# Designing a minibinder for a ModE-family regulator

The target is a putative ModE-family transcriptional regulator from Desulfobacterales, possibly a single domain of it.

Target sequence: MRIKVKVSIINNSGVPVMGPGPLDLLAKVKEHSSISQAAKGMNLSYVKALNMLNRLEKSLGHKLFLRRRGGNDRGGTELTPFAEYYLDHYSNLEKRVTEFANAEFQSFLKEIESRGEDSRN

Starting binder sequence: MLYLKVELIFESGNSSTAIFRPVDGKLYMVAQYFTPKDHVDPLDVAAGRRILNRLYPKLKREVEQ

Co-folded model of the target and the binder:
């Protein structure tokens, strides 16, 4: 038996503003320095990826990416310092919560299995 | 204002949820609840309660080390 662990950021209305999808997209933008390449990595259109990032920016109240200056030769995209901080800390938190919850669930299942064995005649 | 939501989703489709508010770098649990899909499974309720009750002290303590 397994559980799924979902970690998300929500606003006052309970609406999710961050989850696995936007997190993965943000990480891919960091890796590729390109929203277009990040979108390809997720099988999203560029427009869908840009809309997702813009909604995340609005919900968080901070800019998440910068265009390169003088970018007539490349036009790359970099994460802001806030976006890098957010990505790193959210990813670490999500990982720790998921690992903890899975370990506790397996411990719970073993305790129940032991009690059932003790109760069998 | 933004909150951290942790959902435990069991194979039954039932879920247990905790909502945390960050204050001064610490996470405080402000809600904990169970959402059944079809029927309440007592094992799912017990598992969710145990996991989330043990998660909260861990998250509360980790920030200032």
């Amino acid at each position: 038996m397994r559980i799924k662990v979902k970690v998300s950021i929500i606003n006052n209305s309970g609406v999710p503003v961050m989850g696995p999808g936007p997190l993965d997209l943000l990480a891919k933008v960091k890796e590729h320095s390109s929203i277009s390449q990040a979108a390809k990595g997720m099988n999203l259109s560029y427009v869908k990826a840009l809309n997702m990032l813009n909604r995340l920016e609005k919900s968080l109240g901070h800019k998440l990416f910068l265009r390169r200056r003088g970018g007539n030769d490349r036009g790359g995209t970099e994460l802001t310092p806030f976006a890098e901080y957010y990505l790193d800390h959210y990813s670490n938190l999500e990982k720790r919560v998921t690992e903890f919850a899975n370990a506790e669930f397996q411990s719970f299942l073993k305790e129940i299995e032991s009690r059932g064995e003790d109760s069998r005649n | 204002m933004l909150y951290l939501k942790v959902e435990l989703i069991f194979e039954s489709g039932n879920s247990s949820t905790a909502i945390f508010r960050p204050v001064d770098g610490k996470l405080y649990m402000v809600a904990q609840y169970f959402t059944p899909k079809d029927h309440v499974d007592p094992l799912d309720v017990a598992a969710g309660r145990r996991i989330l009750n043990r998660l909260y002290p861990k998250l509360k303590r980790e920030v200032e080390q």

Every structure and binding effect described here is a computed prediction, and none has been measured.

## 1. What does E7F+F10M+L55V do?

The modelled interaction stays about the same, so the starting design remains the incumbent, the best design so far. Binder F7 keeps the backbone hydrogen bond and packing that E7 makes with target K6. M10 loses target F105 and only grazes I3, while helix residue V55 trades target V97 for A101 and keeps F100. Binder K58 gains a salt bridge to target E104 as R50 loses one, so gains and losses may cancel.

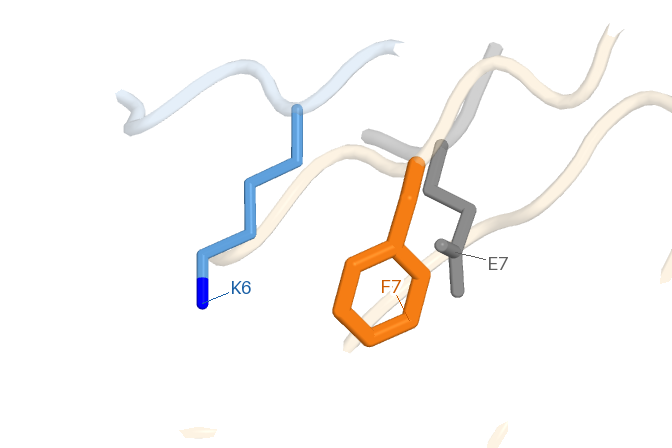
Binder change E7F beside target K6, with the old side chain gray, the new one orange and target residues blue. The close-ups each come from a single predicted structure, whose polar contacts are dashed; the text goes by what most predictions agree on, which may be fewer bonds.

## 2. How does A47I fare?

It leaves the modelled interaction essentially unchanged and is not kept. In the binder's helix, isoleucine lies against target F105 and F108, just as alanine does. The extra bulk finds no new partner, and binder A46 loses its contact with target F108 while R50 loses its hydrogen bond to S107.

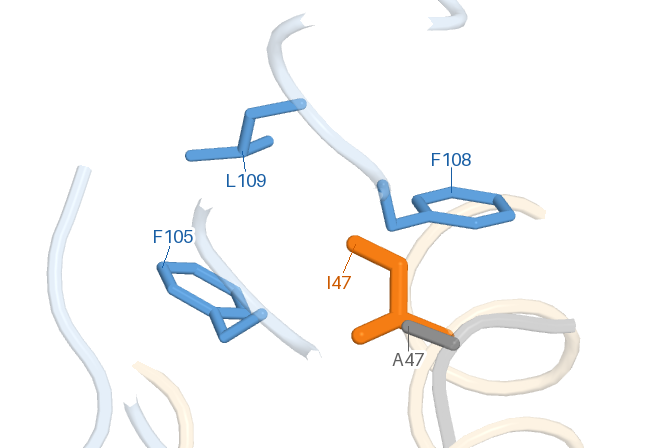
Binder change A47I with target F105, F108 and L109.

## 3. What comes of E11D+A18V+A46E?

The modelled interaction gets stronger, and this variant becomes the incumbent. Binder E46 still rests on target F108 and adds a salt bridge to R115, which alanine cannot make. In the loop after the binder's first strand, D11 hydrogen-bonds to the backbone of target R2, where E11 leans on M1. Binder V18 has no lasting target contact. The new polar links plausibly outweigh those lost at binder M1 and R50, but no single change can take the credit.

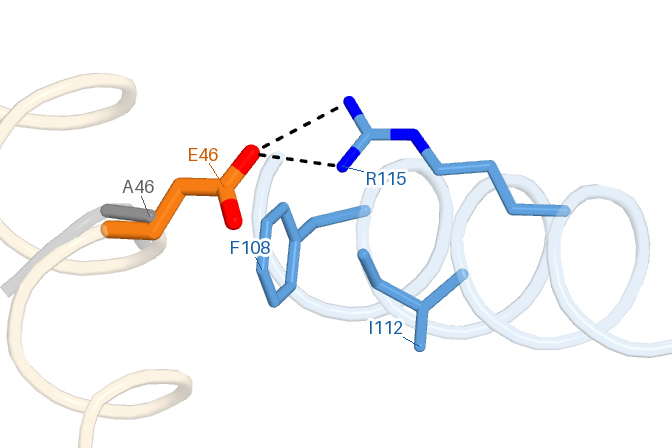
Binder change A46E with target F108, I112 and R115.

## 4. What does A47I do in this background?

The modelled interaction holds steady, and the incumbent stands. Binder I47 again meets target F105 and F108. Nearby, binder L43 picks up target F108 while F10 loses F105. This spot seems to have room for a larger hydrophobic side chain without rewarding it.

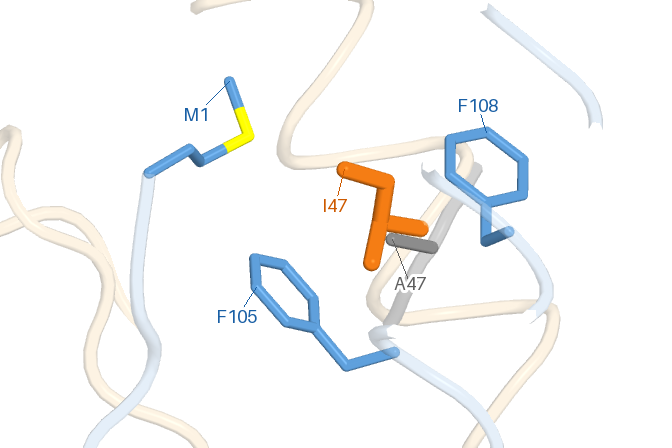
Binder change A47I with target M1, F105 and F108.

## 5. What is the effect of L2F+D11N+L59K?

Together they weaken the modelled interaction and are dropped. Binder F2 adds target V17 to leucine's contacts with I9 and N11. However, the uncharged N11 of the binder loses aspartate's hydrogen bond to the target R2 backbone. Binder K59 gives up leucine's contact with target V97, as does binder V6. A charge probably suits that hydrophobic patch poorly, though either loss could matter.

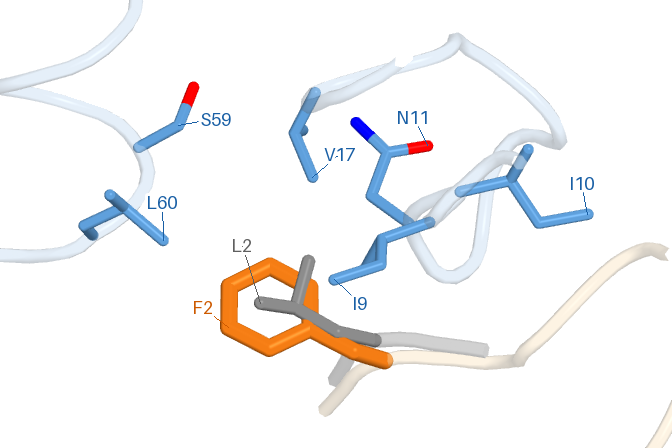
Binder change L2F with target I9, N11, V17 and nearby residues.

## 6. Where does L4S+E46V+A47K+K58M lead?

It leads to a much weaker modelled interaction, so the incumbent stays. Binder S4, in the first strand, is small and polar and no longer reaches target L93. V46 keeps target F108 but cannot form the salt bridge with R115. K47 brings a charge against target F105 and F108, while M58 preserves the contact with F100. The first three changes are all plausible causes, and this variant cannot separate them.

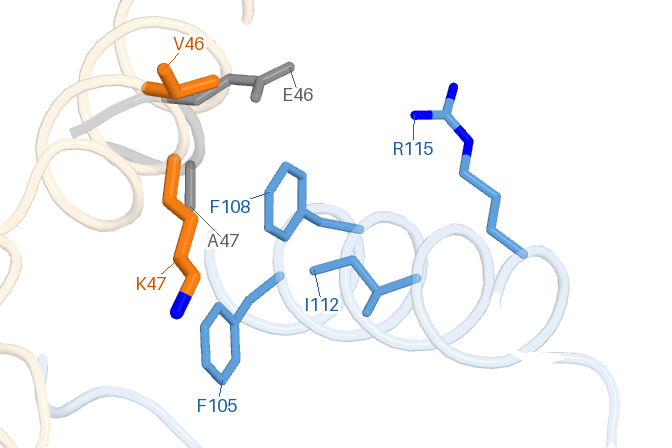
Binder changes A47K and E46V with target F105, F108, I112 and R115.

## 7. How does F10I+L43M+E62L compare with the incumbent?

The modelled interaction is far weaker, and the variant is discarded. Binder I10 retains target I3 but loses F105, which the phenylalanine ring reaches. M43 touches target I112 as leucine does. L62 lies against target R96 without glutamate's salt bridge, and the bridge from binder E46 to target R115 also disappears. Losing charge pairs at both ends of the binder's helix may explain much of the drop.

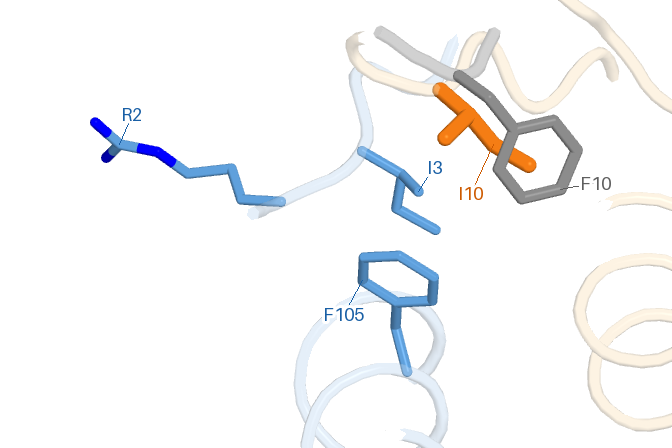
Binder change F10I with target R2, I3 and F105.

## 8. What happens with R54K?

The modelled interaction barely moves, and the incumbent keeps its arginine. In the middle of the binder's helix, lysine does both of arginine's jobs: it lies along target F100 and forms a salt bridge with E104. Each has a long aliphatic stem and a positive tip, which likely makes them interchangeable here.

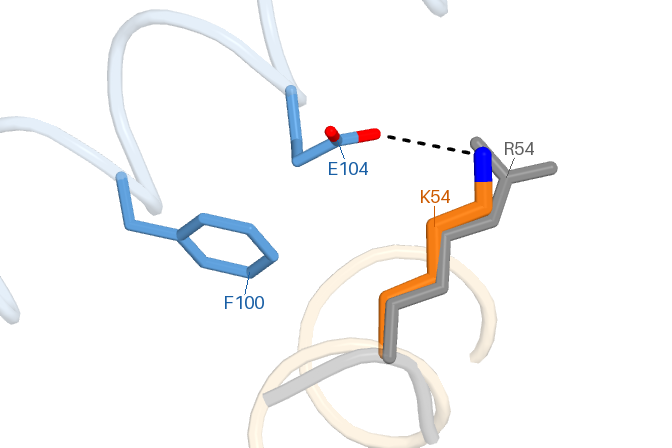
Binder change R54K with target F100 and E104.

## 9. What does M1E+L2Q+S12K+R54K bring?

A stronger modelled interaction results, and all four changes enter the incumbent. At the binder's N-terminus, E1 makes a backbone hydrogen bond with target N12, which M1 only brushes. Q2 keeps target I9, gives up N11 and uses its amide to hydrogen-bond to the S59 backbone. Binder K12 has no stable target contact, and K54 keeps target F100 and E104. Since R54K alone is neutral, the N-terminal changes are a reasonable but unproven explanation.

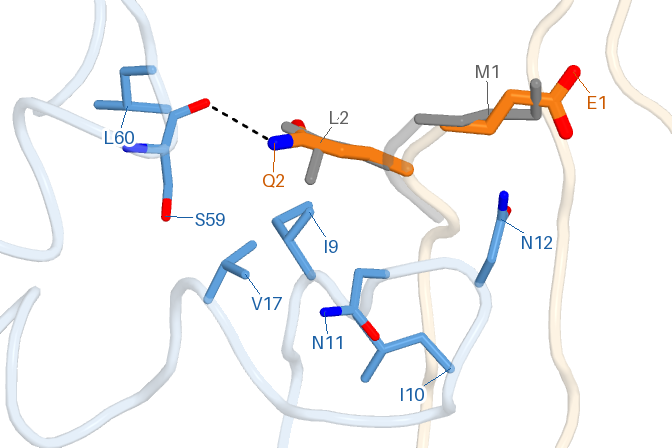
Binder changes L2Q and M1E with target I9, N11, N12, S59 and nearby residues.

## 10. Does K54R make a difference?

No appreciable change appears in the modelled interaction, so lysine stays. Binder R54 also contacts target F100 and pairs with E104. The swap is now neutral in both directions, which suggests that the gain in variant 9 comes from its other changes.

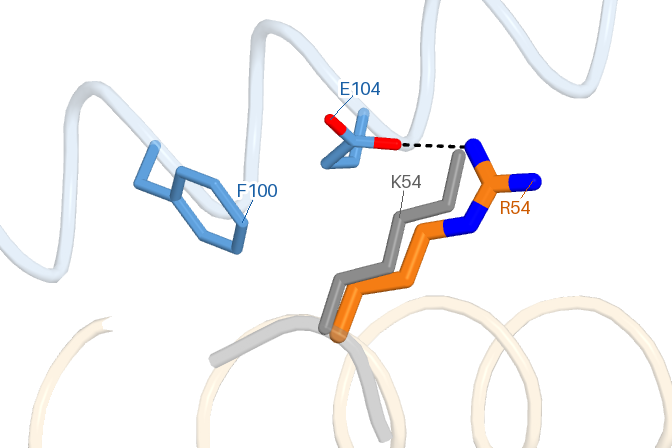
Binder change K54R with target F100 and E104.

## 11. What follows from E62D?

The modelled interaction is about as strong as before, and the incumbent keeps glutamate. Near the end of the binder's helix, aspartate still forms the salt bridge with target R96 despite being one carbon shorter. Arginine's long, flexible side chain can probably accommodate the difference.

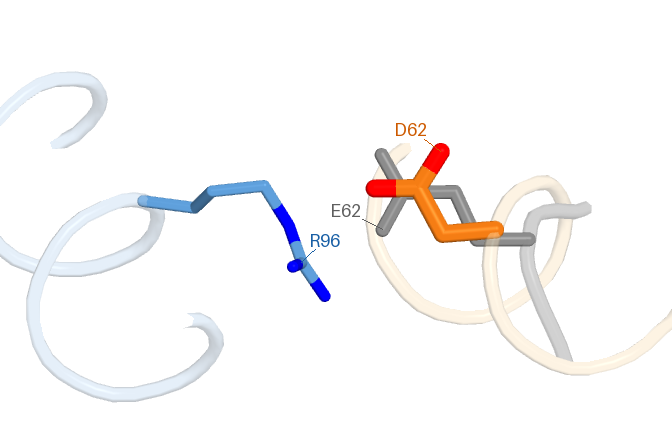
Binder change E62D with target R96.

## 12. What follows from E62M?

The modelled interaction gets weaker, and the change is set aside. Binder M62 settles against target L93 and R96 but cannot make the salt bridge, and binder L4 loses its own contact with L93. With aspartate tolerated and methionine not, the negative charge appears to be worth more here than hydrophobic packing.

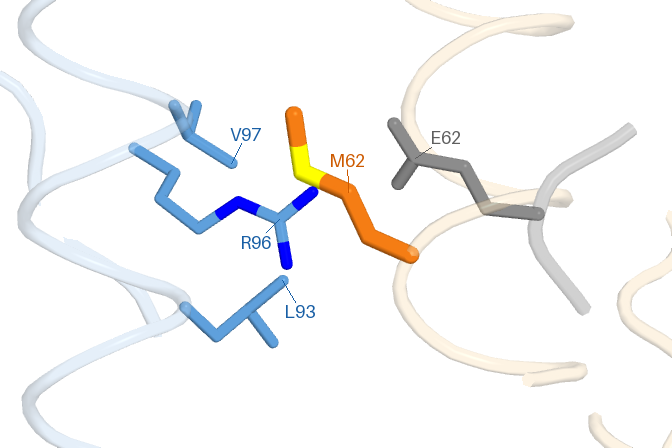
Binder change E62M with target L93, R96 and V97.

## 13. How does K5R+L8Q+E62D turn out?

This combination greatly weakens the modelled interaction and is not adopted. Binder R5 keeps its backbone pairing with target S8 and its packing on I10, adding a further hydrogen bond to S8. Q8 still touches target I3 but places a polar amide against a hydrophobic side chain. Binder D62 loses target R96, and E46 loses R115. Because E62D alone is tolerated, the strand changes, perhaps chiefly L8Q, or their combination with it are the likelier cause.

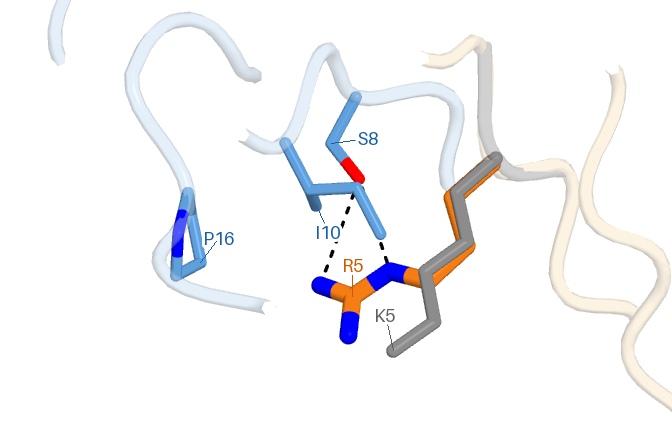
Binder change K5R with target S8, I10 and P16.

## 14. What does Q2N do?

The modelled interaction remains roughly level, and glutamine is retained. The shorter binder N2 still contacts target I9 but makes no hydrogen bond to the S59 backbone. That bond therefore seems to contribute little, and it is unlikely to explain the gain in variant 9 by itself.

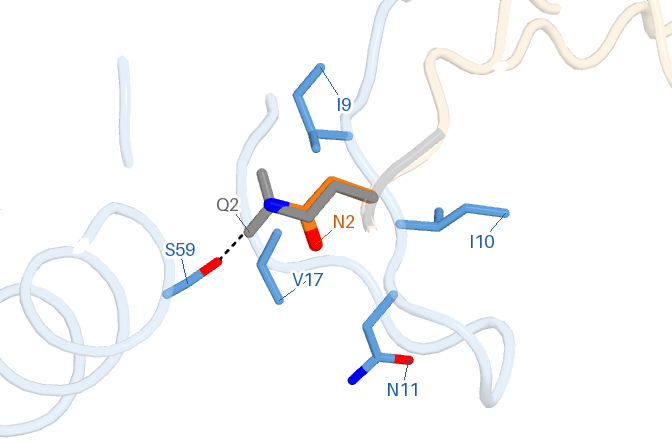
Binder change Q2N with target I9, N11, S59 and nearby residues.

## 15. What is the result of I51V?

This change strengthens the modelled interaction and gives a new incumbent. In the binder's helix, valine touches the same target residues as isoleucine: A101, E104 and F105. Elsewhere, binder L4 gains target I9 and D11 recovers its hydrogen bond to the R2 backbone, while L8 loses I3. Removing a methyl group may let the helix sit more comfortably, but the contacts at position 51 do not themselves explain the gain.

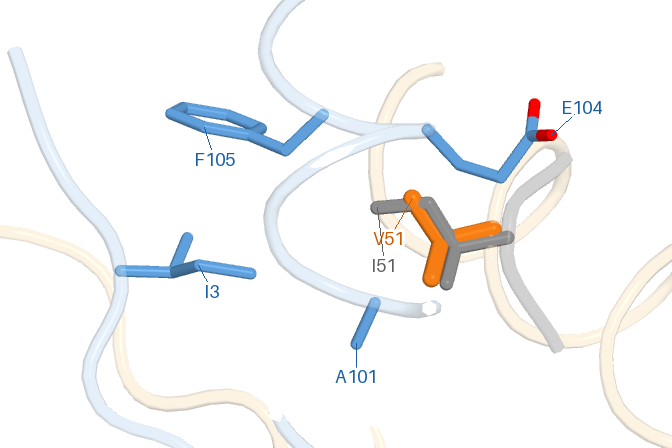
Binder change I51V with target I3, A101, E104 and F105.

## 16. What comes of V6A+D11Q+V51I?

The modelled interaction becomes much weaker, and the incumbent is unchanged. Binder A6, in the first strand, no longer reaches target V97, and L59 loses that contact too. Q11 preserves the hydrogen bond to the target R2 backbone, and I51 has the same partners as valine. Undoing I51V probably accounts for part of the drop, and stripping the packing from target V97 may add to it.

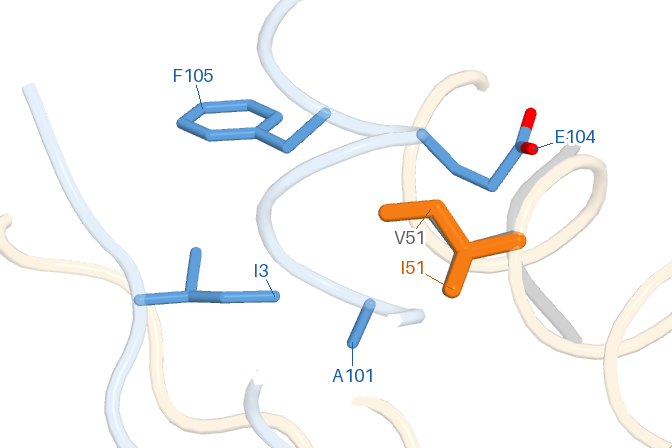
Binder change V51I with target I3, A101, E104 and F105.

## 17. How does E1Q+K5D+E7Y+R50W fare?

The modelled interaction weakens, so these changes are left out. Binder Q1 forms a backbone hydrogen bond with target N12, which E1 only skims in the incumbent. D5 and Y7 maintain the strand pairing with target S8 and K6. W50 spreads over target E104, S107, F108 and E111 and hydrogen-bonds to the E104 backbone, but gives up arginine's salt bridges to both glutamates. That trade may be costly, though binder F10 also loses target F105 and I19 loses I10.

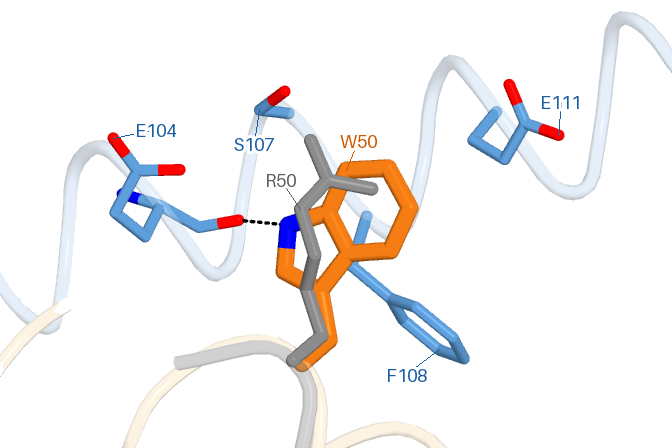
Binder change R50W with target E104, S107, F108 and E111.

## The best design and what the target asks for

The best design overall is variant 15, which carries M1E+L2Q+E11D+S12K+A18V+A46E+I51V+R54K. Its modelled interaction is far stronger than that of the starting design, and its interface is predicted with confidence.

Final binder sequence: EQYLKVELIFDKGNSSTVIFRPVDGKLYMVAQYFTPKDHVDPLDVEAGRRVLNKLYPKLKREVEQ

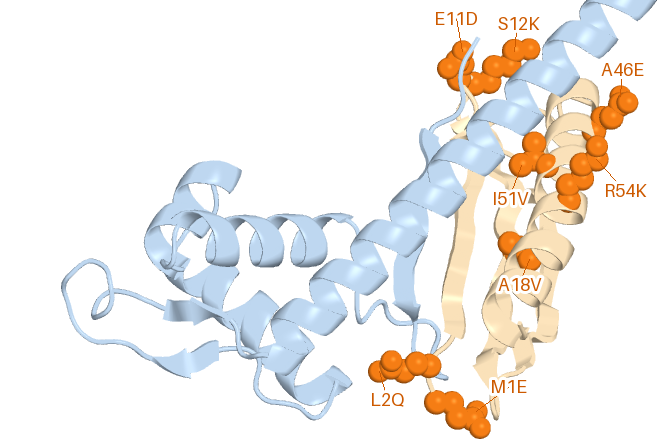
The whole final complex, with the target pale blue, the binder pale orange and side chains that differ from the start as orange spheres.

The predictions favor a binder strand that pairs with the target's strand, with binder positions 3, 5, 7 and 9 making backbone hydrogen bonds to target I10, S8, K6 and K4. Between them, hydrophobic binder residues L4, V6, L8 and F10 cover target I9, L93, V97, V5, I3 and F105. Variants that shrink L4 or V6 or make L8 polar do much worse, although each carries other changes.

Along the binder's helix, the predictions favor a hydrophobic face: alanine or isoleucine at 47 against target F105 and F108, valine over isoleucine at 51, and leucines at 55 and 59 by target V97. Complementary charges border that face. Binder E46 pairs with target R115, R50 with E104 and E111, lysine or arginine at 54 with E104, and glutamate or aspartate at 62 with R96. The clearest single-change evidence is for valine at 51 and an acid at 62.

The predictions argue against trading those salt bridges for hydrophobic contact and, less conclusively, against putting lysine at binder position 47 or 59, where it faces hydrophobic parts of the target.